The binder covers a surface of the Bacillaceae magnesium chelatase subunit ChlI that runs from a hydrophobic patch, along an exposed strand, to a loop rich in proline and aspartate. All structures and binding outcomes described here are computed, and none has been checked by experiment.

The target sequence, possibly a single domain of the protein: MSAKVTCIGLKGLDGYRVQVEAEVTEGVESMVVVGLPDASVKESKERVSAAVRNLGFSLVDQKVVNLSPGEQKKNGPLFDPAIALGVLKSGGFLKGEIPENTAYIGAVSLDGSVIPVEGMTAAVLAAGRLGIERLFLPFDPDVPDISVRGLELVYISHI

The starting design, a helical minibinder of 63 residues: GPKEIKRKAREFAKENPDASAAEISAYMVEAARNDPDLPEEEAARAFGMGLSLIEWLDRYLNQ

Predicted structure:
């Protein structure tokens, strides 16, 4: 089973769409992230694995997480909640469909909290340009209020 | 409305520099609950009302 979840990467102030594609394959329990992740993004697997176990999900088999487009280098810890949703959906733990018009950004701590990261303003503005209709993100009190036509912001504090 | 709640949360964060993200989120939920111009359902959609991301998606997108 595979799952696709949208998030946003940043290159400087320019945001780009990232599709998180997760698939479960038979094997020793693990998570592998591909699609040119940097060291911080590779560490997302450790944070996400700990967080979803804290929520009571028993991860089994190998989870393969692809970050597309494959030629775009991915930087920073923006992808964690999207990876978590992808892994849980592909593992059969989520019943509903993940809508294509939504996106998810933020870092995930070991206890499942979703925390703000550098570049939240740029990511919100990019969501609008990319045609995303609903963006799930952590509240950052240091970021000014942003209103983007056609974009609904949903503030989340944990996965 | 949601703009006022975000303003109050920013003020709370300035007045409480040691507040965790969880404490700021709890403050926002309480402020939304006490806002006479913000229906409970709209508050839940915007500020979670104590729901996890997974619970929010189950409750509001898949119904």
């Amino acid at each position: 089973m595979s799952a696709k979840v949208t998030c946003i990467g940043l290159k400087g102030l320019d945001g780009y769409r990232v599709q998180v594609e997760a698939e479960v394959t038979e094997g020793v329990e693990s998570m592998v992230v591909v699609g040119l992740p940097d060291a911080s993004v590779k560490e997302s697997k450790e944070r996400v694995s700990a967080a979803v176990r804290n929520l009571g999900f028993s991860l089994v088999d190998q989870k393969v997480v692809n970050l597309s487009p494959g030629e775009q280098k991915k930087n920073g810890p923006l992808f964690d909640p999207a990876i978590a949703l992808g892994v849980l959906k592909s593992g059969g733990f989520l019943k509903g469909e993940i809508p294509e018009n939504t996106a998810y950004i933020g870092a995930v701590s070991l206890d499942g909290s979703v925390i703000p990261v550098e570049g939240m303003t740029a990511a919100v503005l990019a969501a609008g340009r990319l045609g995303i209709e609903r963006l799930f993100l952590p509240f950052d009190p240091d970021v000014p209020d942003i209103s983007v036509r056609g974009l609904e912001l949903v503030y989340i504090s944990h996965i | 409305g949601p703009k006022e709640i975000k303003r109050k949360a920013r003020e709370f964060a300035k007045e409480n520099p040691d507040a965790s993200a969880a404490e700021i989120s709890a403050y926002m939920v309480e402020a939304a609950r006490n806002d006479p111009d913000l229906p409970e359902e709209e508050a839940a959609r915007a500020f979670g009302m104590g729901l996890s991301l997974i619970e929010w998606l189950d409750r509001y997108l898949n119904q």

Each variant is made from the running best and compared with it. Substitutions are always in the binder.

## Position 53

Tyrosine in place of Leu53, in helix 4, is predicted to weaken binding. The leucine nestles among the target's Leu85, Tyr104, Phe136, Ile156 and Ile159. The variant cannot be placed reliably on the target, which suggests that this pocket has little room for a larger ring with a polar tip.

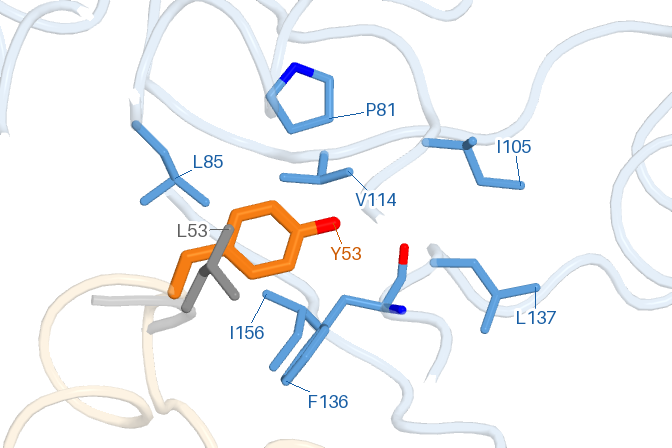
Tyrosine (orange) in place of Leu53 (gray), with target residues including Leu85, Phe136 and Ile156 in blue. Here and below, any dashes link polar atoms that lie close in one sampled model; the text goes by what most predictions agree on, which may be fewer bonds.

## Position 25

For predicted binding, glutamine in place of Ser25, in helix 2, is inconsequential. Serine hydrogen-bonds to the target's Ser157, whereas glutamine rests against it and bonds to the backbone of target Tyr155. The trade appears even, and serine stays.

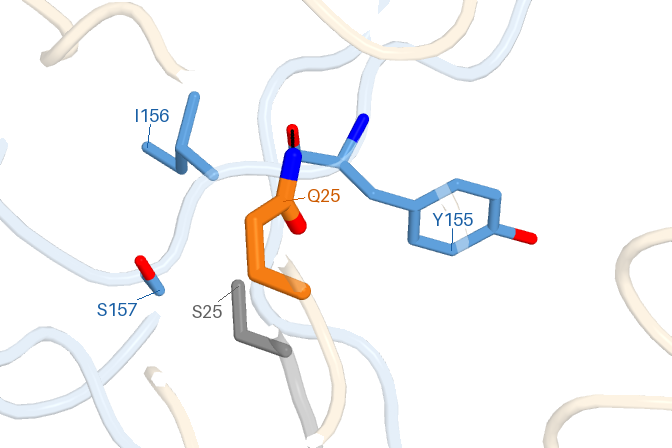
Glutamine in place of Ser25, beside target Tyr155, Ile156 and Ser157.

## Positions 47 and 52

With methionine in place of Phe47 and glutamine in place of Ser52, the binder is modelled to bind more weakly than the running best. Phe47, in helix 3, lies against the target's Tyr155, while Ser52, in the following loop, hydrogen-bonds with target His158 and Ile159. No dependable bound structure emerges, and either substitution could be responsible.

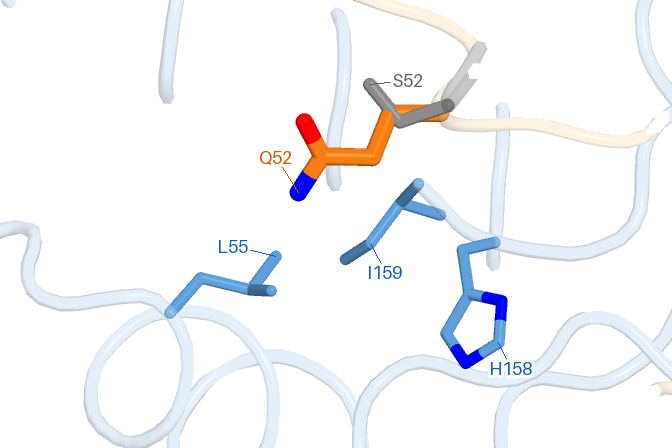
Glutamine in place of Ser52, near target Leu55, His158 and Ile159.

## Positions 9 and 54

The variant with serine in place of Ala9 and threonine in place of Ile54 is expected to bind on par with the running best. In helix 1, serine touches the target's Phe139 as alanine does. In helix 4, the smaller, more polar threonine keeps target Leu94 but loses Phe57, Leu88 and Ile159. The contacts do not explain why this costs so little. Neither substitution is kept.

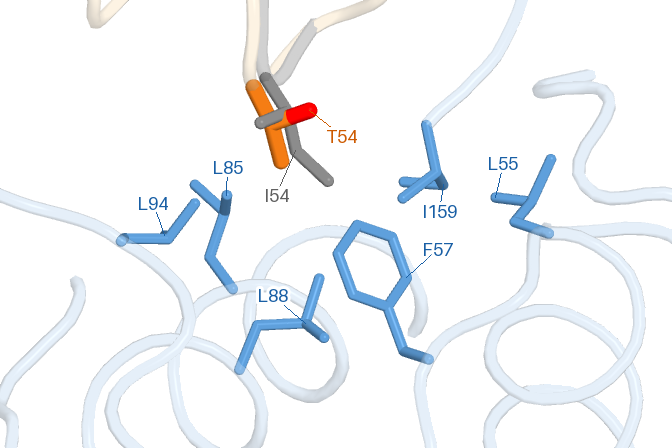
Threonine in place of Ile54, with target Phe57, Leu88, Leu94 and Ile159.

## Positions 10 and 25

With tyrosine in place of Arg10 and asparagine in place of Ser25, predicted binding improves over the running best. From helix 1, tyrosine preserves arginine's contacts with target Phe139 and Pro141 and its hydrogen bond to the Val143 backbone, and adds a bond to the backbone of Asp145. Asn25 touches target Ser157 without serine's hydrogen bond. An aromatic ring plausibly suits the proline-rich loop, but the effects cannot be separated. Both substitutions are carried forward.

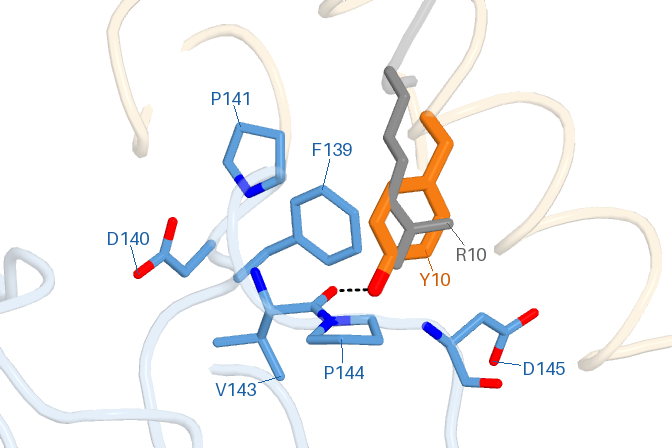
Tyrosine in place of Arg10, along the target loop from Phe139 to Asp145.

## Position 21

Modelled engagement of the target intensifies with serine in place of Ala21, in helix 2. Serine keeps alanine's contact with target Pro116 and adds a hydrogen bond to the backbone of Phe139. The likely benefit is a polar partner for that backbone at little extra bulk. Ser21 is kept.

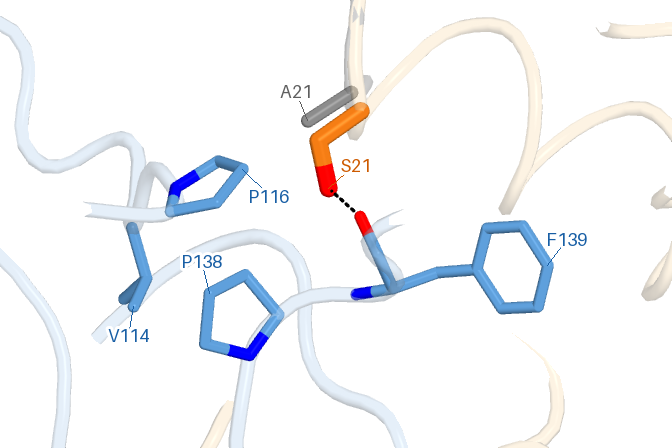
Serine in place of Ala21, near target Pro116, Pro138 and Phe139.

## Position 6

Aspartate in place of Lys6, in helix 1, improves predicted binding. Charge does not explain this, since a salt bridge with the target's Asp145 gives way to neighbouring negative charges, while a hydrogen bond to target Tyr155 persists. Elsewhere, the binder's Asn25 and Arg45 gain hydrogen bonds to the target backbone at Tyr155 and Leu153, though Ser21 loses its contacts. A better fit along the strand may outweigh the losses. Asp6 joins the running best.

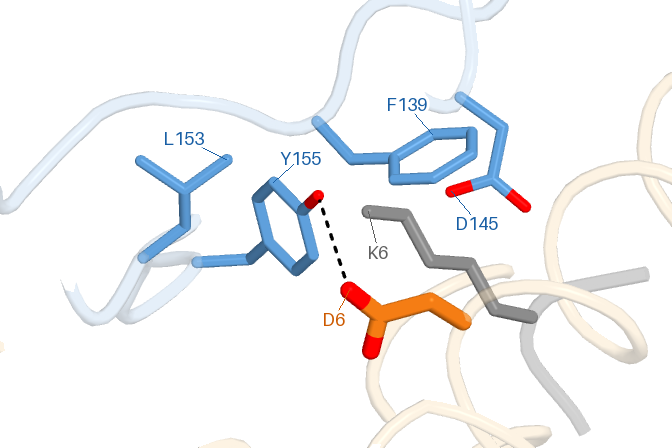
Aspartate in place of Lys6, with target Phe139, Asp145 and Tyr155.

## Position 46

For computed binding, arginine in place of Ala46, in helix 3, is very harmful. Alanine has no lasting target contact in the running best, and arginine only grazes the target strand from Glu152 to Tyr155. Meanwhile the binder's Asp6 loses its hold on Tyr155, although Ser21 regains its contacts. The long side chain may disturb how neighbouring residues meet the strand, and alanine stays.

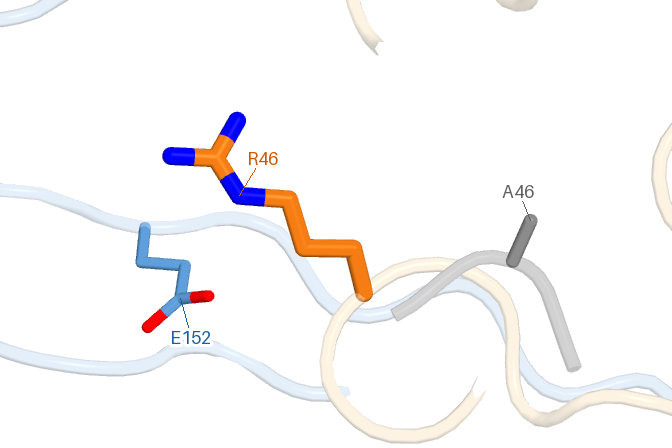
Arginine in place of Ala46, near target Glu152, with the previous binder laid onto the new pose.

## Position 58

With asparagine in place of Asp58, in helix 4, the binder is predicted to bind as strongly as the running best. Aspartate makes no consistent contact, and asparagine merely brushes the target's Phe93, Leu94 and Lys95. Removing a charge at this fringe seems to matter little, and Asp58 remains.

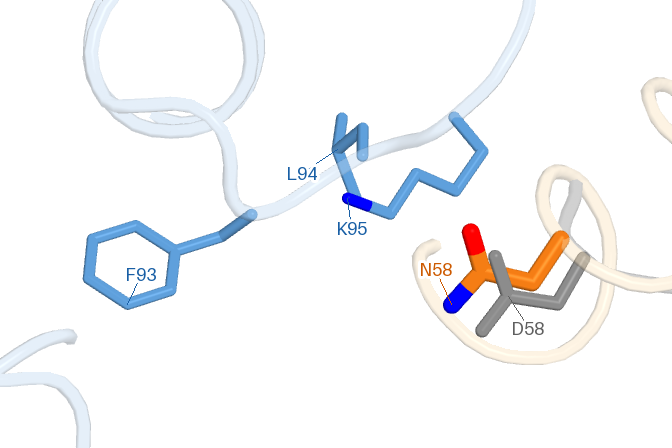
Asparagine in place of Asp58, beside target Phe93, Leu94 and Lys95.

## Positions 3 and 54

The variant with tyrosine in place of Lys3 and valine in place of Ile54 is expected to bind more strongly than the running best. Near the binder's N terminus, tyrosine skims target Glu152, where lysine has no stable contact. Valine keeps target Leu94 and Ile159 but no longer reaches Phe57 or Leu88. The gain may be indirect, as the binder's Gly1 and Ser21 pick up hydrogen bonds to target Asp145 and Phe139. Both substitutions go forward.

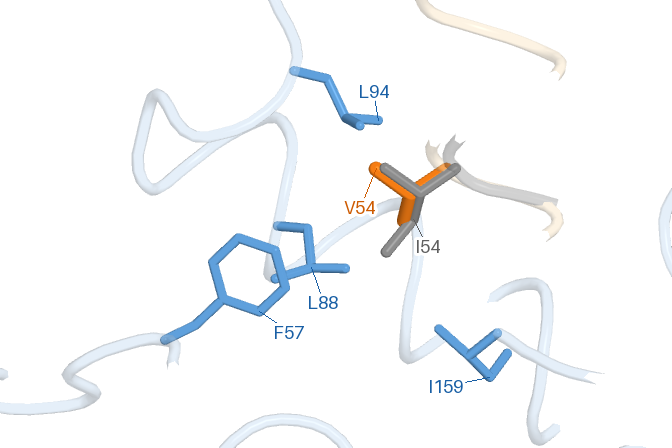
Valine in place of Ile54, with target Phe57, Leu88, Leu94 and Ile159.

## Position 46 on a new background

With arginine in place of Ala46 in this updated design, predicted binding deteriorates sharply. Unlike the alanine, arginine forms a backbone hydrogen bond with target Tyr155, but the adjacent binder residue Arg45 loses its bond to target Leu153, and binder Asn25 stops packing against Tyr155. The repeated result suggests that arginine's bulk or charge is poorly tolerated here, so Ala46 is retained.

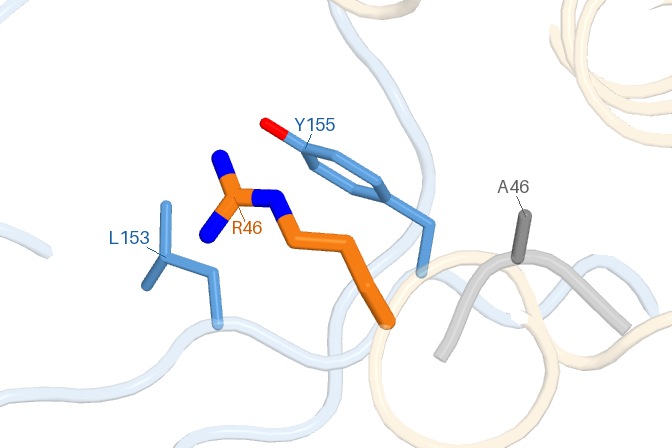
Arginine in place of Ala46, near target Leu153 and Tyr155, with the previous binder laid onto the new pose.

## Positions 9 and 54 revisited

Modelled engagement strengthens with glycine in place of Ala9 and isoleucine in place of Val54. Isoleucine recovers the target's Phe57 and Leu88, while glycine nearly gives up alanine's contact with Phe139. The binder's Ser21 and Ile24 again meet target Pro116 and Pro141. Fuller hydrophobic packing may help, but valine also belonged to an improved variant, so isoleucine cannot simply take the credit. Both substitutions are kept.

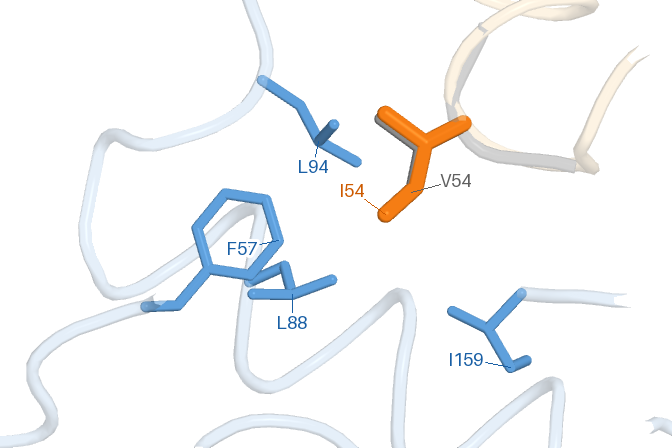
Isoleucine in place of Val54, among target Phe57, Leu88, Leu94 and Ile159.

## Positions 24 and 57

Valine in place of Ile24, together with aspartate in place of Leu57, greatly weakens predicted binding. In helix 2, the shorter valine loses the target's Phe139 and Pro141. In helix 4, aspartate exchanges leucine's packing against target Leu85 and Pro99 for a hydrogen bond to the Lys95 backbone, and the binder shifts position. Losing nonpolar contact in both regions probably explains the drop, and the variant is discarded.

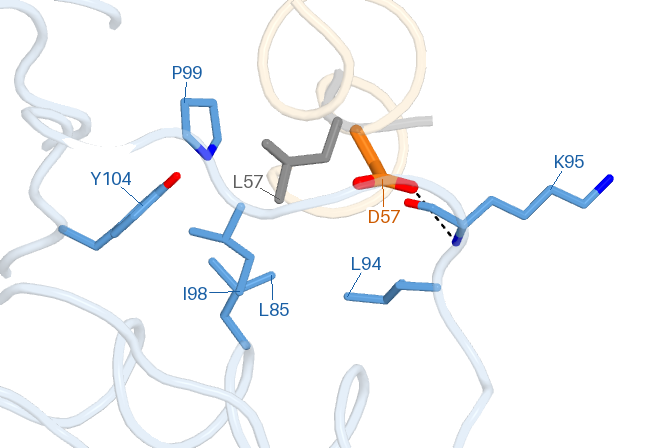
Aspartate in place of Leu57, with target Leu85, Lys95, Pro99 and Tyr104.

## Positions 6 and 53

For predicted binding, arginine in place of Asp6 with asparagine in place of Leu53 is severely harmful. In the running best, Asp6 touches target Tyr155 and Leu53 fills the hydrophobic pocket, but the variant has no trustworthy bound arrangement. Burying a polar amide in that pocket is a plausible cause, though arginine may contribute.

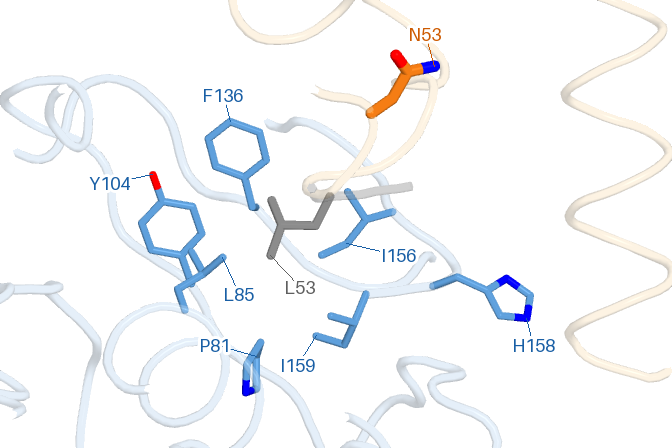
Asparagine in place of Leu53, with the variant laid onto the earlier design's pose among target Leu85, Tyr104, Phe136 and Ile159.

## Positions 1 and 49

With tyrosines in place of Gly1 and Met49, the binder is computed to bind more weakly than the running best. Tyr1 leans on the target's Asp145 but lacks glycine's backbone hydrogen bonds to it. In helix 3, Tyr49 touches target Tyr155 as methionine does, while the binder's Met28 loses that contact. Either the lost bonds or crowding could be at fault, and neither tyrosine is kept.

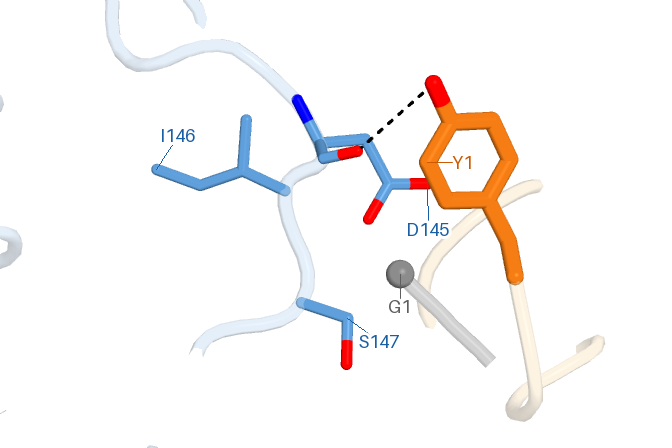
Tyrosine in place of Gly1, beside target Asp145, Ile146 and Ser147.

## Positions 49 and 61

The variant with glutamines in place of Met49 and Leu61 is expected to bind about as well as the running best. Gln49 preserves the contact with target Tyr155. Gln61, near the end of helix 4, still touches target Gly96 and adds a hydrogen bond to the Glu97 backbone. These sites seem to tolerate polar side chains without benefit, and the running best stands.

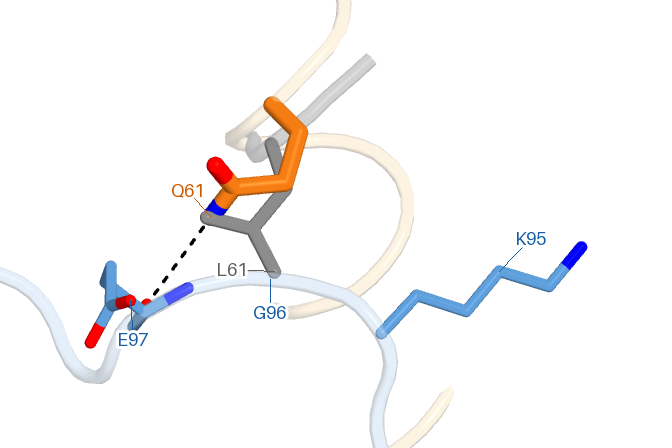
Glutamine in place of Leu61, near target Lys95, Gly96 and Glu97.

## What the target wants from a binder

The overall best design carries Tyr3, Asp6, Gly9, Tyr10, Ser21 and Asn25, with position 54 back to isoleucine. It is predicted to bind far better than the starting design, through a confidently modelled interface.

Its sequence: GPYEIDRKGYEFAKENPDASSAEINAYMVEAARNDPDLPEEEAARAFGMGLSLIEWLDRYLNQ

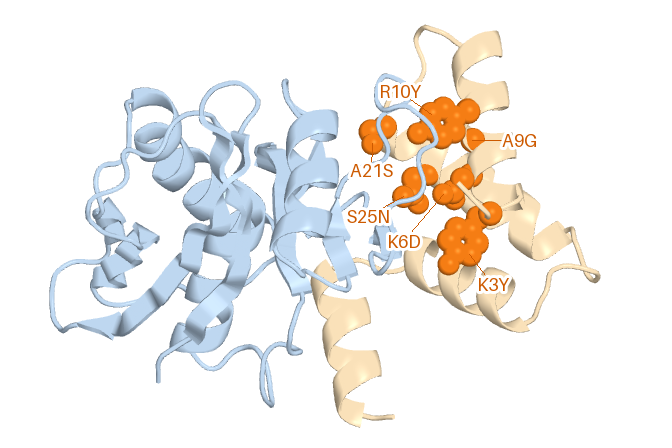
The final complex, with the target pale blue, the binder pale orange and side chains that differ from the start as orange spheres.

The predictions favor a nonpolar face on helix 4. The binder's Leu53 occupies the pocket around target Leu85 and Phe136, supported by binder Ile54, Trp56 and Leu57 and by backbone hydrogen bonds to the target's His158 and Ile159. Position 54 appears forgiving, accepting valine or threonine alongside other substitutions.

At the target's Phe139 and Pro141, the favored design presents aromatic Tyr10 and aliphatic Ile24, with a small hydroxyl-bearing Ser21 bonding to the target backbone. Along the strand, the binder's Met28 and Met49 cover target Tyr155, and aspartate is preferred to lysine at binder position 6 despite the lost salt bridge.

The predictions argue against tyrosine at binder position 53 and arginine at 46. Less certainly, because the substitutions come in pairs, they also discourage polar residues at 53 or 57, a shorter side chain at 24, and replacing Gly1, Phe47 or Ser52.